A minibinder for a tick cyclase

An arginine stands out on the target strand at the centre of this site, a positive charge among largely hydrophobic neighbours. The target is a cyclase from ticks of the subfamily Rhipicephalinae, possibly one domain of the full protein, and the binder has 68 residues.

Target sequence: MVSEATHGGTHLDAPLHFHKGGWSVADIPIERLMYLPIAKLDIRSKAEADPNYSATVSDINDWESRHGRVPNGSYFILQTGQSRFWPNRTAYMGLDENGDRHFPSLSVEAATFLTTERNPYAMGLEGPSLDHFPGVSVHEILAAASVYSTEYLADLSLVPETGALGIVLPMRIPGASGAPVRLVATIP

Starting binder: HLTEEQEKELEFIYAVADVIGDDIFGLSISTILYIRFDEEKNVIVFKAPGKPPVELTIEELIELVEKR

Folding the sequences together gives this model.
């Protein structure tokens, strides 16, 4: 199934989706899918206090003070707690009476820092989007740096903040810019 | 641009994920699977949200994959 299902539920967005000339799903090199060191940034407390919270460079710096540098070639994932609302779409999207969406995500500054200073291979989110609506700036930054994204991740409570390896298994449909994806996390 | 060895590894990993996720846990393909090797028991421990853990030896896992 490759229709709209590739962008509903847990899915991968390949660089091609947001960057002309980027990799399609099938073009992503295998070394960027397999055995990625996971760096999980937990912003659940901040998201509870502010449903529009955007993870900052300061959040990443605090994480690194506890765990060391975000590894080169990492899978950086943002734990927001948003999966607790699934499958209630209104709650999951933080929809208000005007139809505007309110959910935690990643700041443009943090995406820029990671892609320019840490060289991750992938970024993931326990939630609907790495960008706040209506922007796509984070997605464009990632795609231009050949970083793919995985969104609508399920509960990440079993994934440690460091020490696990990720194996990212999209449906590898030729030419597709996005696909359903299964994540496997190795736990120490 | 996969080598022959990389293609074999990828096929095996996908097959393992399908056996564990679809056949054993009955989960959709858009899910998270957790694995851990338990060296004392010489088993691979598989977990998924809301499911009891499953333990398989490497030989049992290979057998399941090959029967699929």
């Amino acid at each position: 199934m490759v229709s709209e299902a590739t962008h509903g539920g847990t899915h991968l967005d390949a660089p091609l989706h947001f960057h002309k000339g980027g990799w399609s799903v099938a073009d992503i090199p295998i070394e960027r899918l397999m055995y990625l060191p996971i760096a999980k940034l937990d912003i659940r407390s901040k998201a509870e206090a502010d449903p529009n919270y955007s993870a900052t460079v300061s959040d990443i710096n605090d994480w690194e003070s506890r765990h060391g540098r975000v590894p080169n070639g990492s899978y950086f994932i943002l734990q927001t707690g948003q999966s607790r609302f699934w499958p209630n779409r209104t709650a999951y999207m933080g929809l208000d009476e005007n139809g505007d969406r309110h959910f935690p995500s990643l700041s443009v500054e943090a995406a820029t820092f990671l892609t320019t200073e840490r060289n991750p291979y992938a970024m993931g989110l326990e939630g609907p989007s790495l960008d706040h609506f209506p922007g796509v700036s984070v997605h464009e930054i990632l795609a231009a740096a050949s970083v793919y994204s995985t969104e609508y991740l399920a509960d990440l409570s079993l994934v440690p903040e460091t020490g696990a390896l990720g194996i990212v298994l999209p449906m590898r449909i030729p030419g597709a810019s996005g696909a359903p994806v299964r994540l496997v996390a190795t736990i120490p | 641009h996969l080598t022959e060895e990389q293609e074999k590894e990828l096929e095996f990993i996908y097959a393992v994920a399908d056996v564990i996720g679809d056949d054993i846990f009955g989960l959709s393909i858009s899910t998270i699977l957790y694995i851990r090797f338990d060296e004392e028991k010489n088993v691979i421990v598989f977990k998924a949200p809301g499911k009891p853990p499953v333990e398989l030896t490497i030989e049992e896992l290979i057998e399941l994959v090959e029967k699929r």

The binder lays its first helix over that arginine, the target's Arg182, while its first strand pairs with the target's backbone from Leu183 to Ile187. Each candidate alters the parent sequence, meaning the best design so far, and is compared with it. All structures here are computed, and every effect on binding is a judgement of a modelled interface, not a measurement.

Candidate 1. Proline goes in place of Glu4, near the start of the binder's first helix, where the glutamate has no lasting contact with the target. Predicted binding is essentially unchanged, and the parent sequence stays. The proline makes no lasting contact either. Proline usually disrupts helices, but it is probably tolerated here because a helix's first turn does not need its backbone NH groups for helical hydrogen bonds.

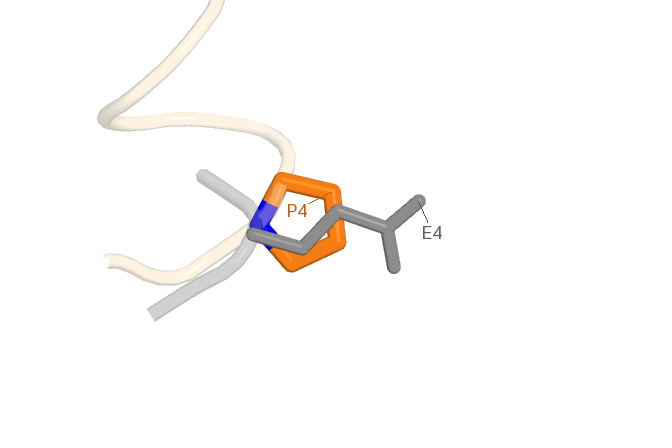
Proline in place of Glu4, with no target residue near enough to draw; close-ups show the old side chain gray, the new one orange and target residues blue. Throughout, dashed lines are the polar contacts of just the one model drawn; the text goes by what most predictions agree on, which may be fewer bonds.

Candidate 2. The change is glutamate in place of Asp22, a helix residue that forms a salt bridge with the target's Arg182. It is expected neither to help nor to hurt, so Asp22 remains. The longer glutamate only grazes Arg182. This particular bridge may be dispensable, perhaps because the binder's Asp18 also offers the arginine a negative charge.

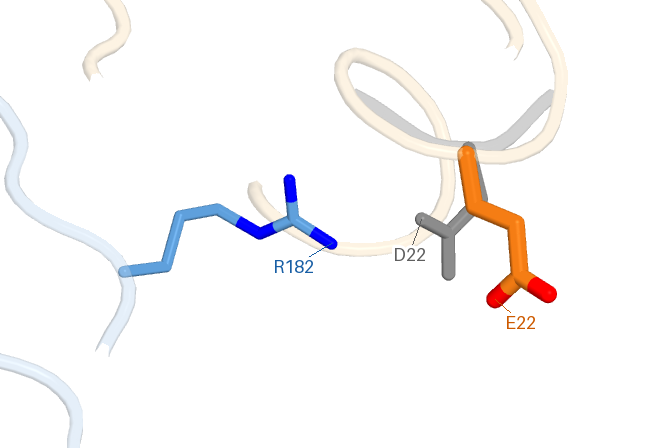
Glutamate in place of Asp22, with the target's Arg182.

Candidate 3. Three changes come together: leucine in place of Gln6, serine in place of Ala17 and lysine in place of Tyr34. In the helix, Gln6 brushes the target's Ile30, and Ala17 its Leu169 and Arg182. On the strand, Tyr34 rests against the target's Leu158, Val159, Ala185 and Ile187 and hydrogen-bonds to the backbone of Asp155. Predicted binding is much weaker, and the set is dropped. The binder can no longer be placed with confidence, so its contacts cannot be read. A charge in the tyrosine's hydrophobic seat is a plausible cause, but the three effects cannot be separated.

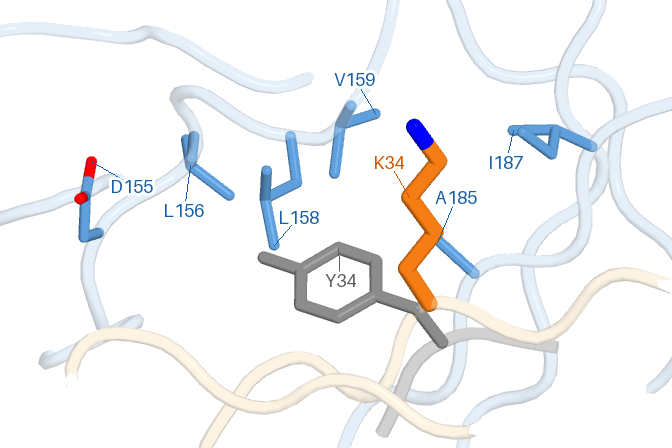
Lysine in place of Tyr34, with target residues including Asp155, Leu158, Val159, Ala185 and Ile187.

Candidate 4. Next is tyrosine in place of Leu10, which packs from the binder's helix against the target's Ile30 and Met34. This is predicted to boost binding and becomes the parent sequence. The ring reaches the target's Leu33, Met34, Leu169 and Arg172, and the tyrosine hydrogen-bonds to the backbone of Pro170, a bond the binder's Tyr14 gives up. The binder's Glu7 also gains a salt bridge with Arg172. Tyrosine probably suits this hollow because it combines a broad nonpolar face with a polar tip.

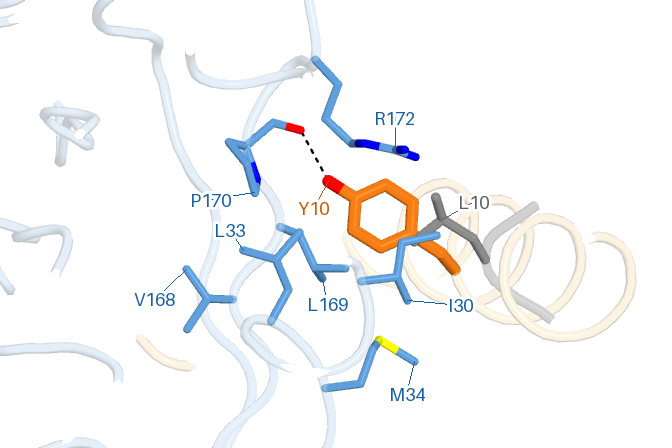
Tyrosine in place of Leu10, with target residues including Ile30, Leu33, Met34, Leu169, Pro170 and Arg172.

Candidate 5. This candidate has valine in place of Glu9, a helix residue lying against the target's Met34 and Tyr35 and hydrogen-bonding to the latter. The change is expected to hurt and is set aside. Valine hardly reaches Met34, the hydrogen bond disappears, and the binder shifts, losing its salt bridge from Glu7 to the target's Arg172. Glutamate's length and polar end likely help hold the helix in position.

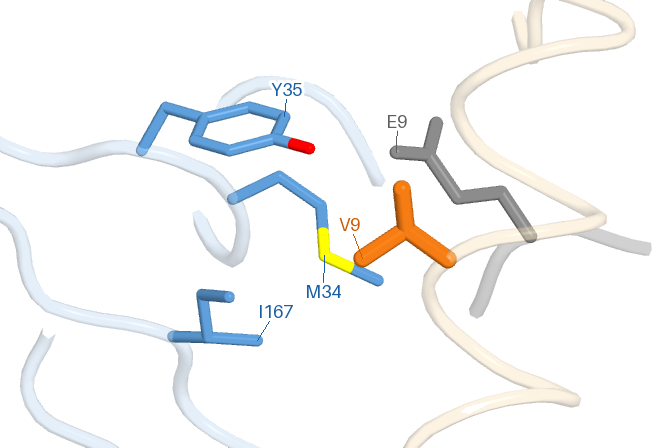
Valine in place of Glu9, with the target's Met34, Tyr35 and Ile167.

Candidate 6. Methionine is tried in place of Ala17, whose methyl group sits against the target's Arg182. Predicted binding is weaker, so alanine stays. Methionine actually touches more of the target, adding Leu169 and Val184. The contacts alone do not explain the loss, though a long side chain may crowd the gap between the binder's helix and the target's strand.

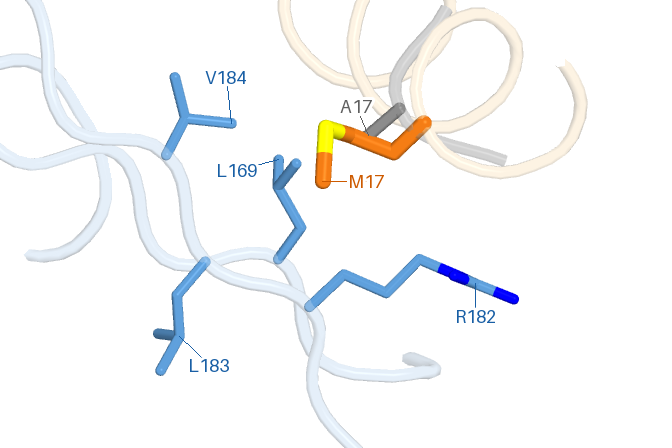
Methionine in place of Ala17, with the target's Leu169, Arg182, Leu183 and Val184.

Candidate 7. Here phenylalanine stands in place of Lys8, a helix residue with no persistent target contact. The change is predicted to boost binding greatly and joins Tyr10 in the parent sequence. Phenylalanine makes no persistent contact either. Elsewhere, the binder's Tyr34 regains packing on the target's Val159, and its Ile35 gains packing on Thr186 and backbone pairing with Ile187, while some other contacts lapse. The effect seems indirect, perhaps through how the binder's own fold settles.

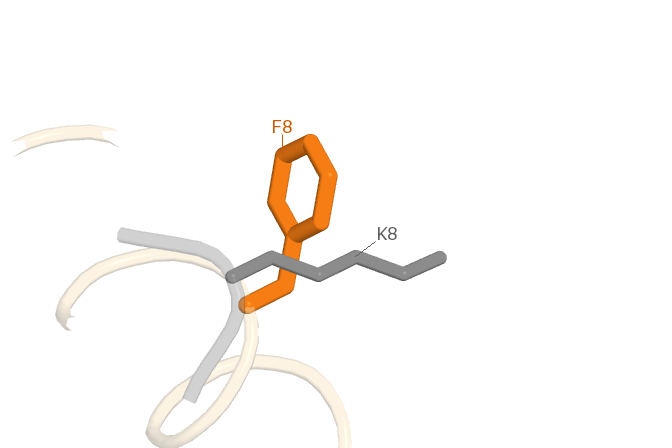
Phenylalanine in place of Lys8, with no target residue near enough to draw.

Candidate 8. In the loop before the binder's first strand, proline goes in place of Ile29, which leans on the target's Pro180, Val181 and Arg182. Predicted binding holds about level, and the parent sequence is kept. Proline only skims Val181 and Arg182. Either the isoleucine's packing is worth little, or a stiffer loop makes up for it.

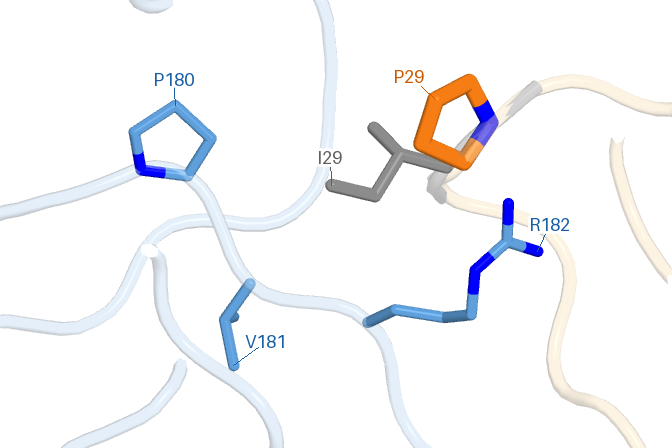
Proline in place of Ile29, with the target's Pro180, Val181 and Arg182.

Candidate 9. The change is phenylalanine in place of the binder's Leu33, a strand residue that pairs through its backbone with the target's Leu183 and Ala185 and packs on Val184. It is expected to hurt badly, and leucine is retained. Phenylalanine keeps those contacts and adds Arg182, so no lost contact at this position accounts for the result. A rigid ring may fit poorly in a space suited to leucine's shape.

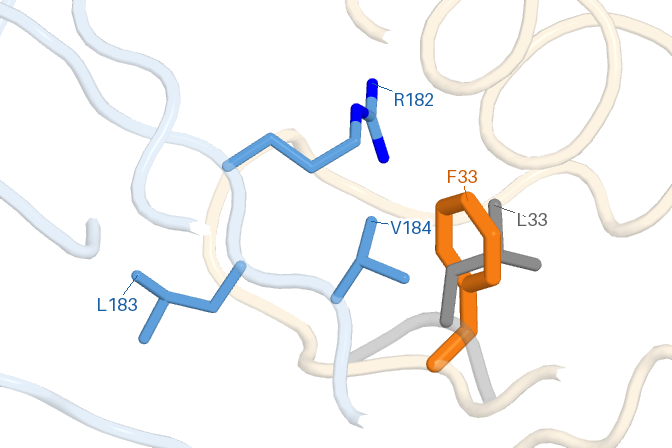
Phenylalanine in place of the binder's Leu33, with the target's Arg182, Leu183 and Val184.

Candidate 10. This one combines methionine in place of Leu2, lysine in place of Gln6 and methionine in place of the binder's Leu33. Leu2 packs on the target's Ile30, Gln6 grazes it, and Leu33 pairs with the target's strand while resting on Val184. Together they are predicted to diminish binding sharply, and none is kept. Met2 has no steady contact, Lys6 just brushes the target's Ile30 and Met34, and Met33 keeps the backbone pairing but leaves Val184. Lost hydrophobic packing could be responsible, though no single change can be blamed.

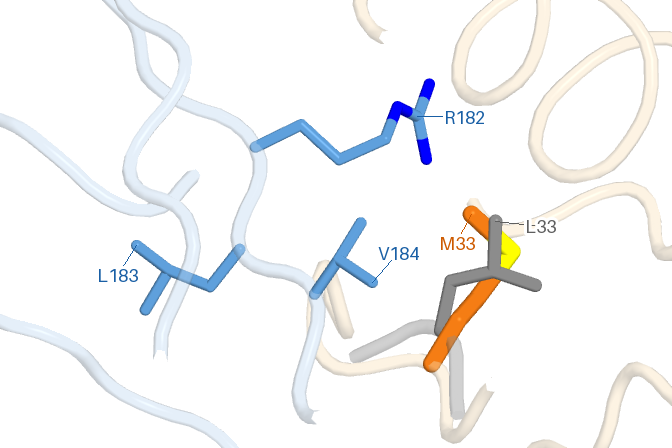
Methionine in place of the binder's Leu33, with the target's Arg182, Leu183 and Val184.

Candidate 11. Proline is put in place of Leu2, which meets the target's Ile30 at the very start of the helix. Predicted binding is weaker, and Leu2 stays. Proline still packs on Ile30, but the binder's distant loop rearranges, with Ile29 leaving the target's Pro180, Val181 and Arg182 for Trp86. The local contacts offer no clear explanation.

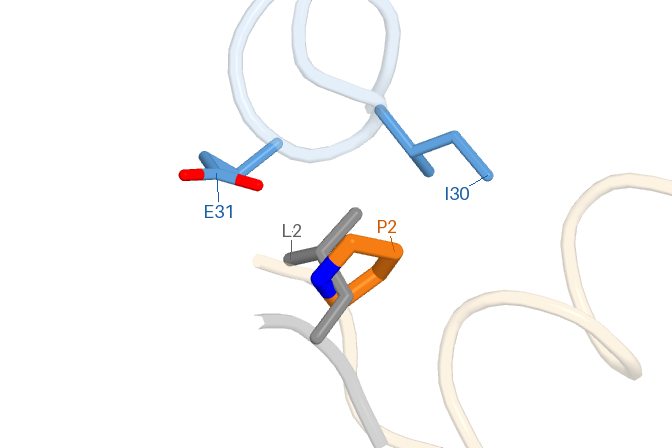
Proline in place of Leu2, with the target's Ile30 and Glu31.

Candidate 12. On the binder's strand, valine goes in place of Ile35, which packs on the target's Val184 and Thr186 and pairs with the backbone of Ala185 and Ile187. No real difference in binding is predicted, so the parent sequence stands. Valine preserves all these contacts. Both side chains branch at the beta carbon and suit strands, which probably matters more than isoleucine's extra carbon.

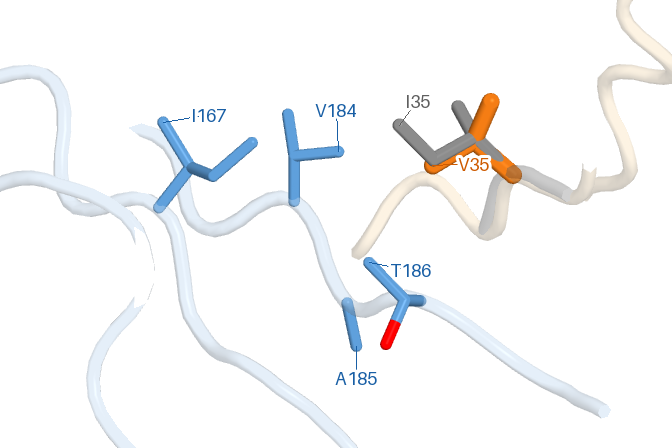
Valine in place of Ile35, with the target's Ile167, Val184, Ala185 and Thr186.

Candidate 13. Valine is tried in place of Ser30, a binder loop residue that hydrogen-bonds to the backbone of the target's Thr10. Predicted binding is far weaker, and serine is kept. Valine packs on Arg182 instead, and the binder's Leu33 loses touch with the target's Val184. With no hydroxyl, valine cannot replace the serine's bond, which likely anchors the loop as it leads into the strand.

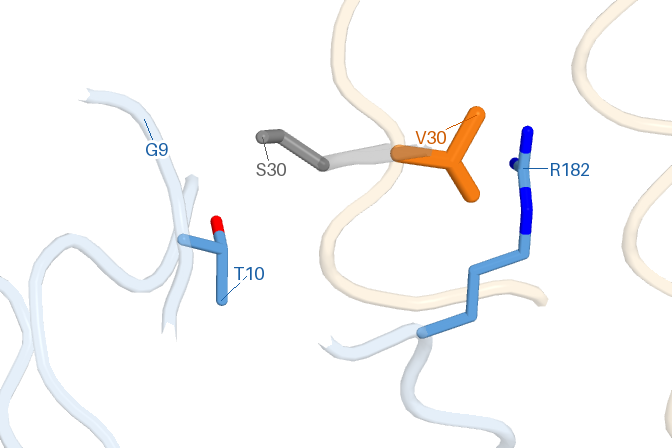
Valine in place of Ser30, with the target's Gly9, Thr10 and Arg182.

Candidate 14. The changes are alanine in place of Ile13, valine in place of Gly21 and proline in place of Ile29. Ile13 packs on the target's Met34 and Leu169, Gly21 lightly touches Arg182, and Ile29 lies along Pro180, Val181 and Arg182. The combination is expected to help, and all three enter the parent sequence. Ala13 keeps only Leu169, while Val21 and Pro29 merely graze the target. However, the binder's Tyr10 gains packing on Pro170, Tyr14 on Arg182, and Glu7 recovers its salt bridge with Arg172. The helix may be seating better. Proline alone made little difference earlier, but the credit cannot be assigned to any one change.

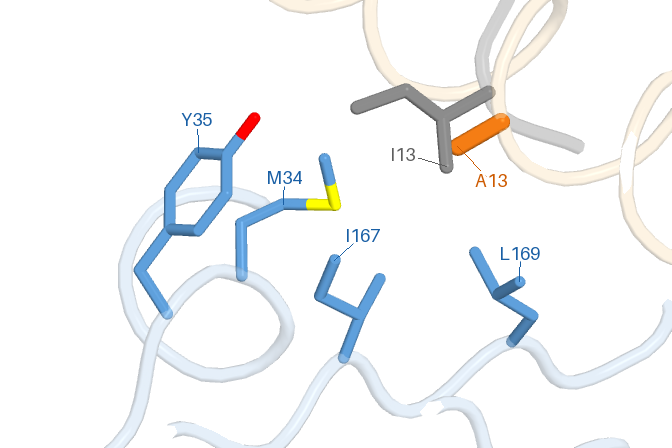
Alanine in place of Ile13, with the target's Met34, Tyr35, Ile167 and Leu169.

Candidate 15. Arginine goes in place of Tyr34, whose ring covers the target's Leu158, Val159, Ala185 and Ile187. This is predicted to diminish binding greatly and is not carried forward. Arginine still touches Leu158 and Ile187 and hydrogen-bonds to the backbone of Leu158, but gives up Val159 and Ala185. A flexible, charged side chain appears to be a poor cover for this hydrophobic patch, in keeping with the earlier candidate containing lysine here.

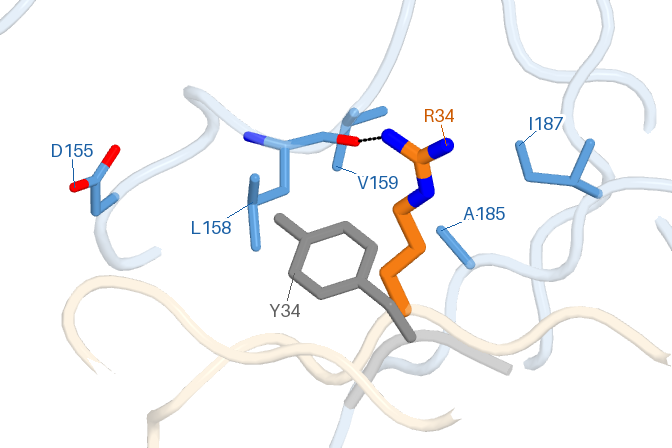
Arginine in place of Tyr34, with the target's Asp155, Leu158, Val159, Ala185 and Ile187.

Candidate 16. This candidate carries glycine in place of Ala17, asparagine in place of Asp22 and glutamine in place of Arg36. Ala17 brushes the target's Leu169, Arg182 and Val184, Asp22 forms a salt bridge with Arg182, and Arg36 packs on Ile187. The set is expected to hurt, leaving the parent sequence as it is. The Gly17 backbone and Asn22 both hydrogen-bond to Arg182, and Gln36 adds packing and a hydrogen bond at the target's Pro188, but the binder's Glu9 loses its bond to Tyr35. Glycine may loosen the helix, or the lost charge pairing may matter; these effects are not separable.

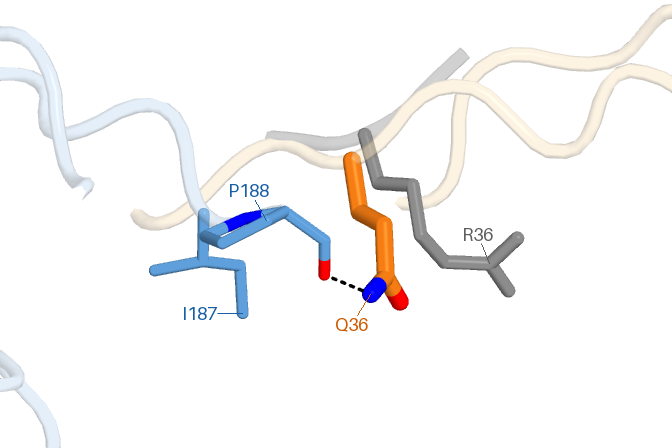
Glutamine in place of Arg36, with the target's Ile187 and Pro188.

Candidate 17. The change is valine in place of Tyr10, which now contacts the target's Ile30, Leu33, Leu169, Pro170 and Arg172 and hydrogen-bonds to the backbone of Pro170. Predicted binding is weaker, so tyrosine stays. Valine reaches only Ile30, and the binder's Glu9 comes away from the target's Tyr35. Like the original leucine, valine seems too short to span the hollow, and it has no hydroxyl to offer.

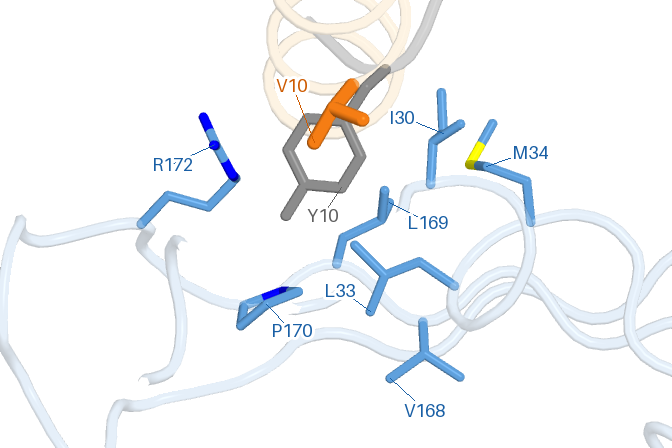
Valine in place of Tyr10, with target residues including Ile30, Leu33, Leu169, Pro170 and Arg172.

The best design overall is candidate 14, which differs from the start by Phe8, Tyr10, Ala13, Val21 and Pro29. Its interface is modelled with confidence, and its predicted binding is much stronger than the starting binder's.

Final binder: HLTEEQEFEYEFAYAVADVIVDDIFGLSPSTILYIRFDEEKNVIVFKAPGKPPVELTIEELIELVEKR

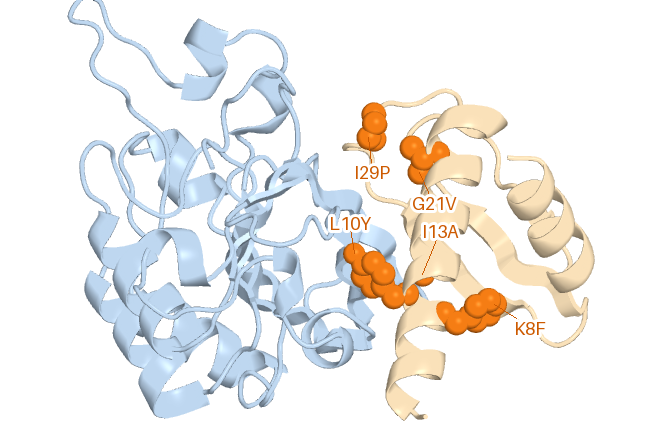
The whole final complex, with the target pale blue, the binder pale orange and the side chains that differ from the start as orange spheres.

Against this target, the predictions favor a binder strand that pairs with the target's backbone at Leu183, Ala185 and Ile187. That strand does best with leucine at position 33, tyrosine at 34 to cover the patch around the target's Leu158 and Val159, and isoleucine or valine at 35. In the preceding loop, they favor serine at 30 to hydrogen-bond with the target's Thr10, while position 29 accepts proline.

On the binder's helix, the predictions favor tyrosine at 10 reaching the target's Pro170, glutamate at 9 meeting its Tyr35, and alanine at 17. The binder's Asp18 and Asp22 pair with Arg182, although glutamate serves about as well at 22. Phenylalanine at 8 is strongly favored without steadily touching the target, and alanine at 13 and valine at 21 are supported only as part of their combination.

The predictions argue against a positive charge at binder position 34, phenylalanine at 33, methionine at 17, proline at 2, and valine at 9, 10 or 30. They also suggest that touching more of the target is not enough: a side chain needs the shape and polarity its spot calls for.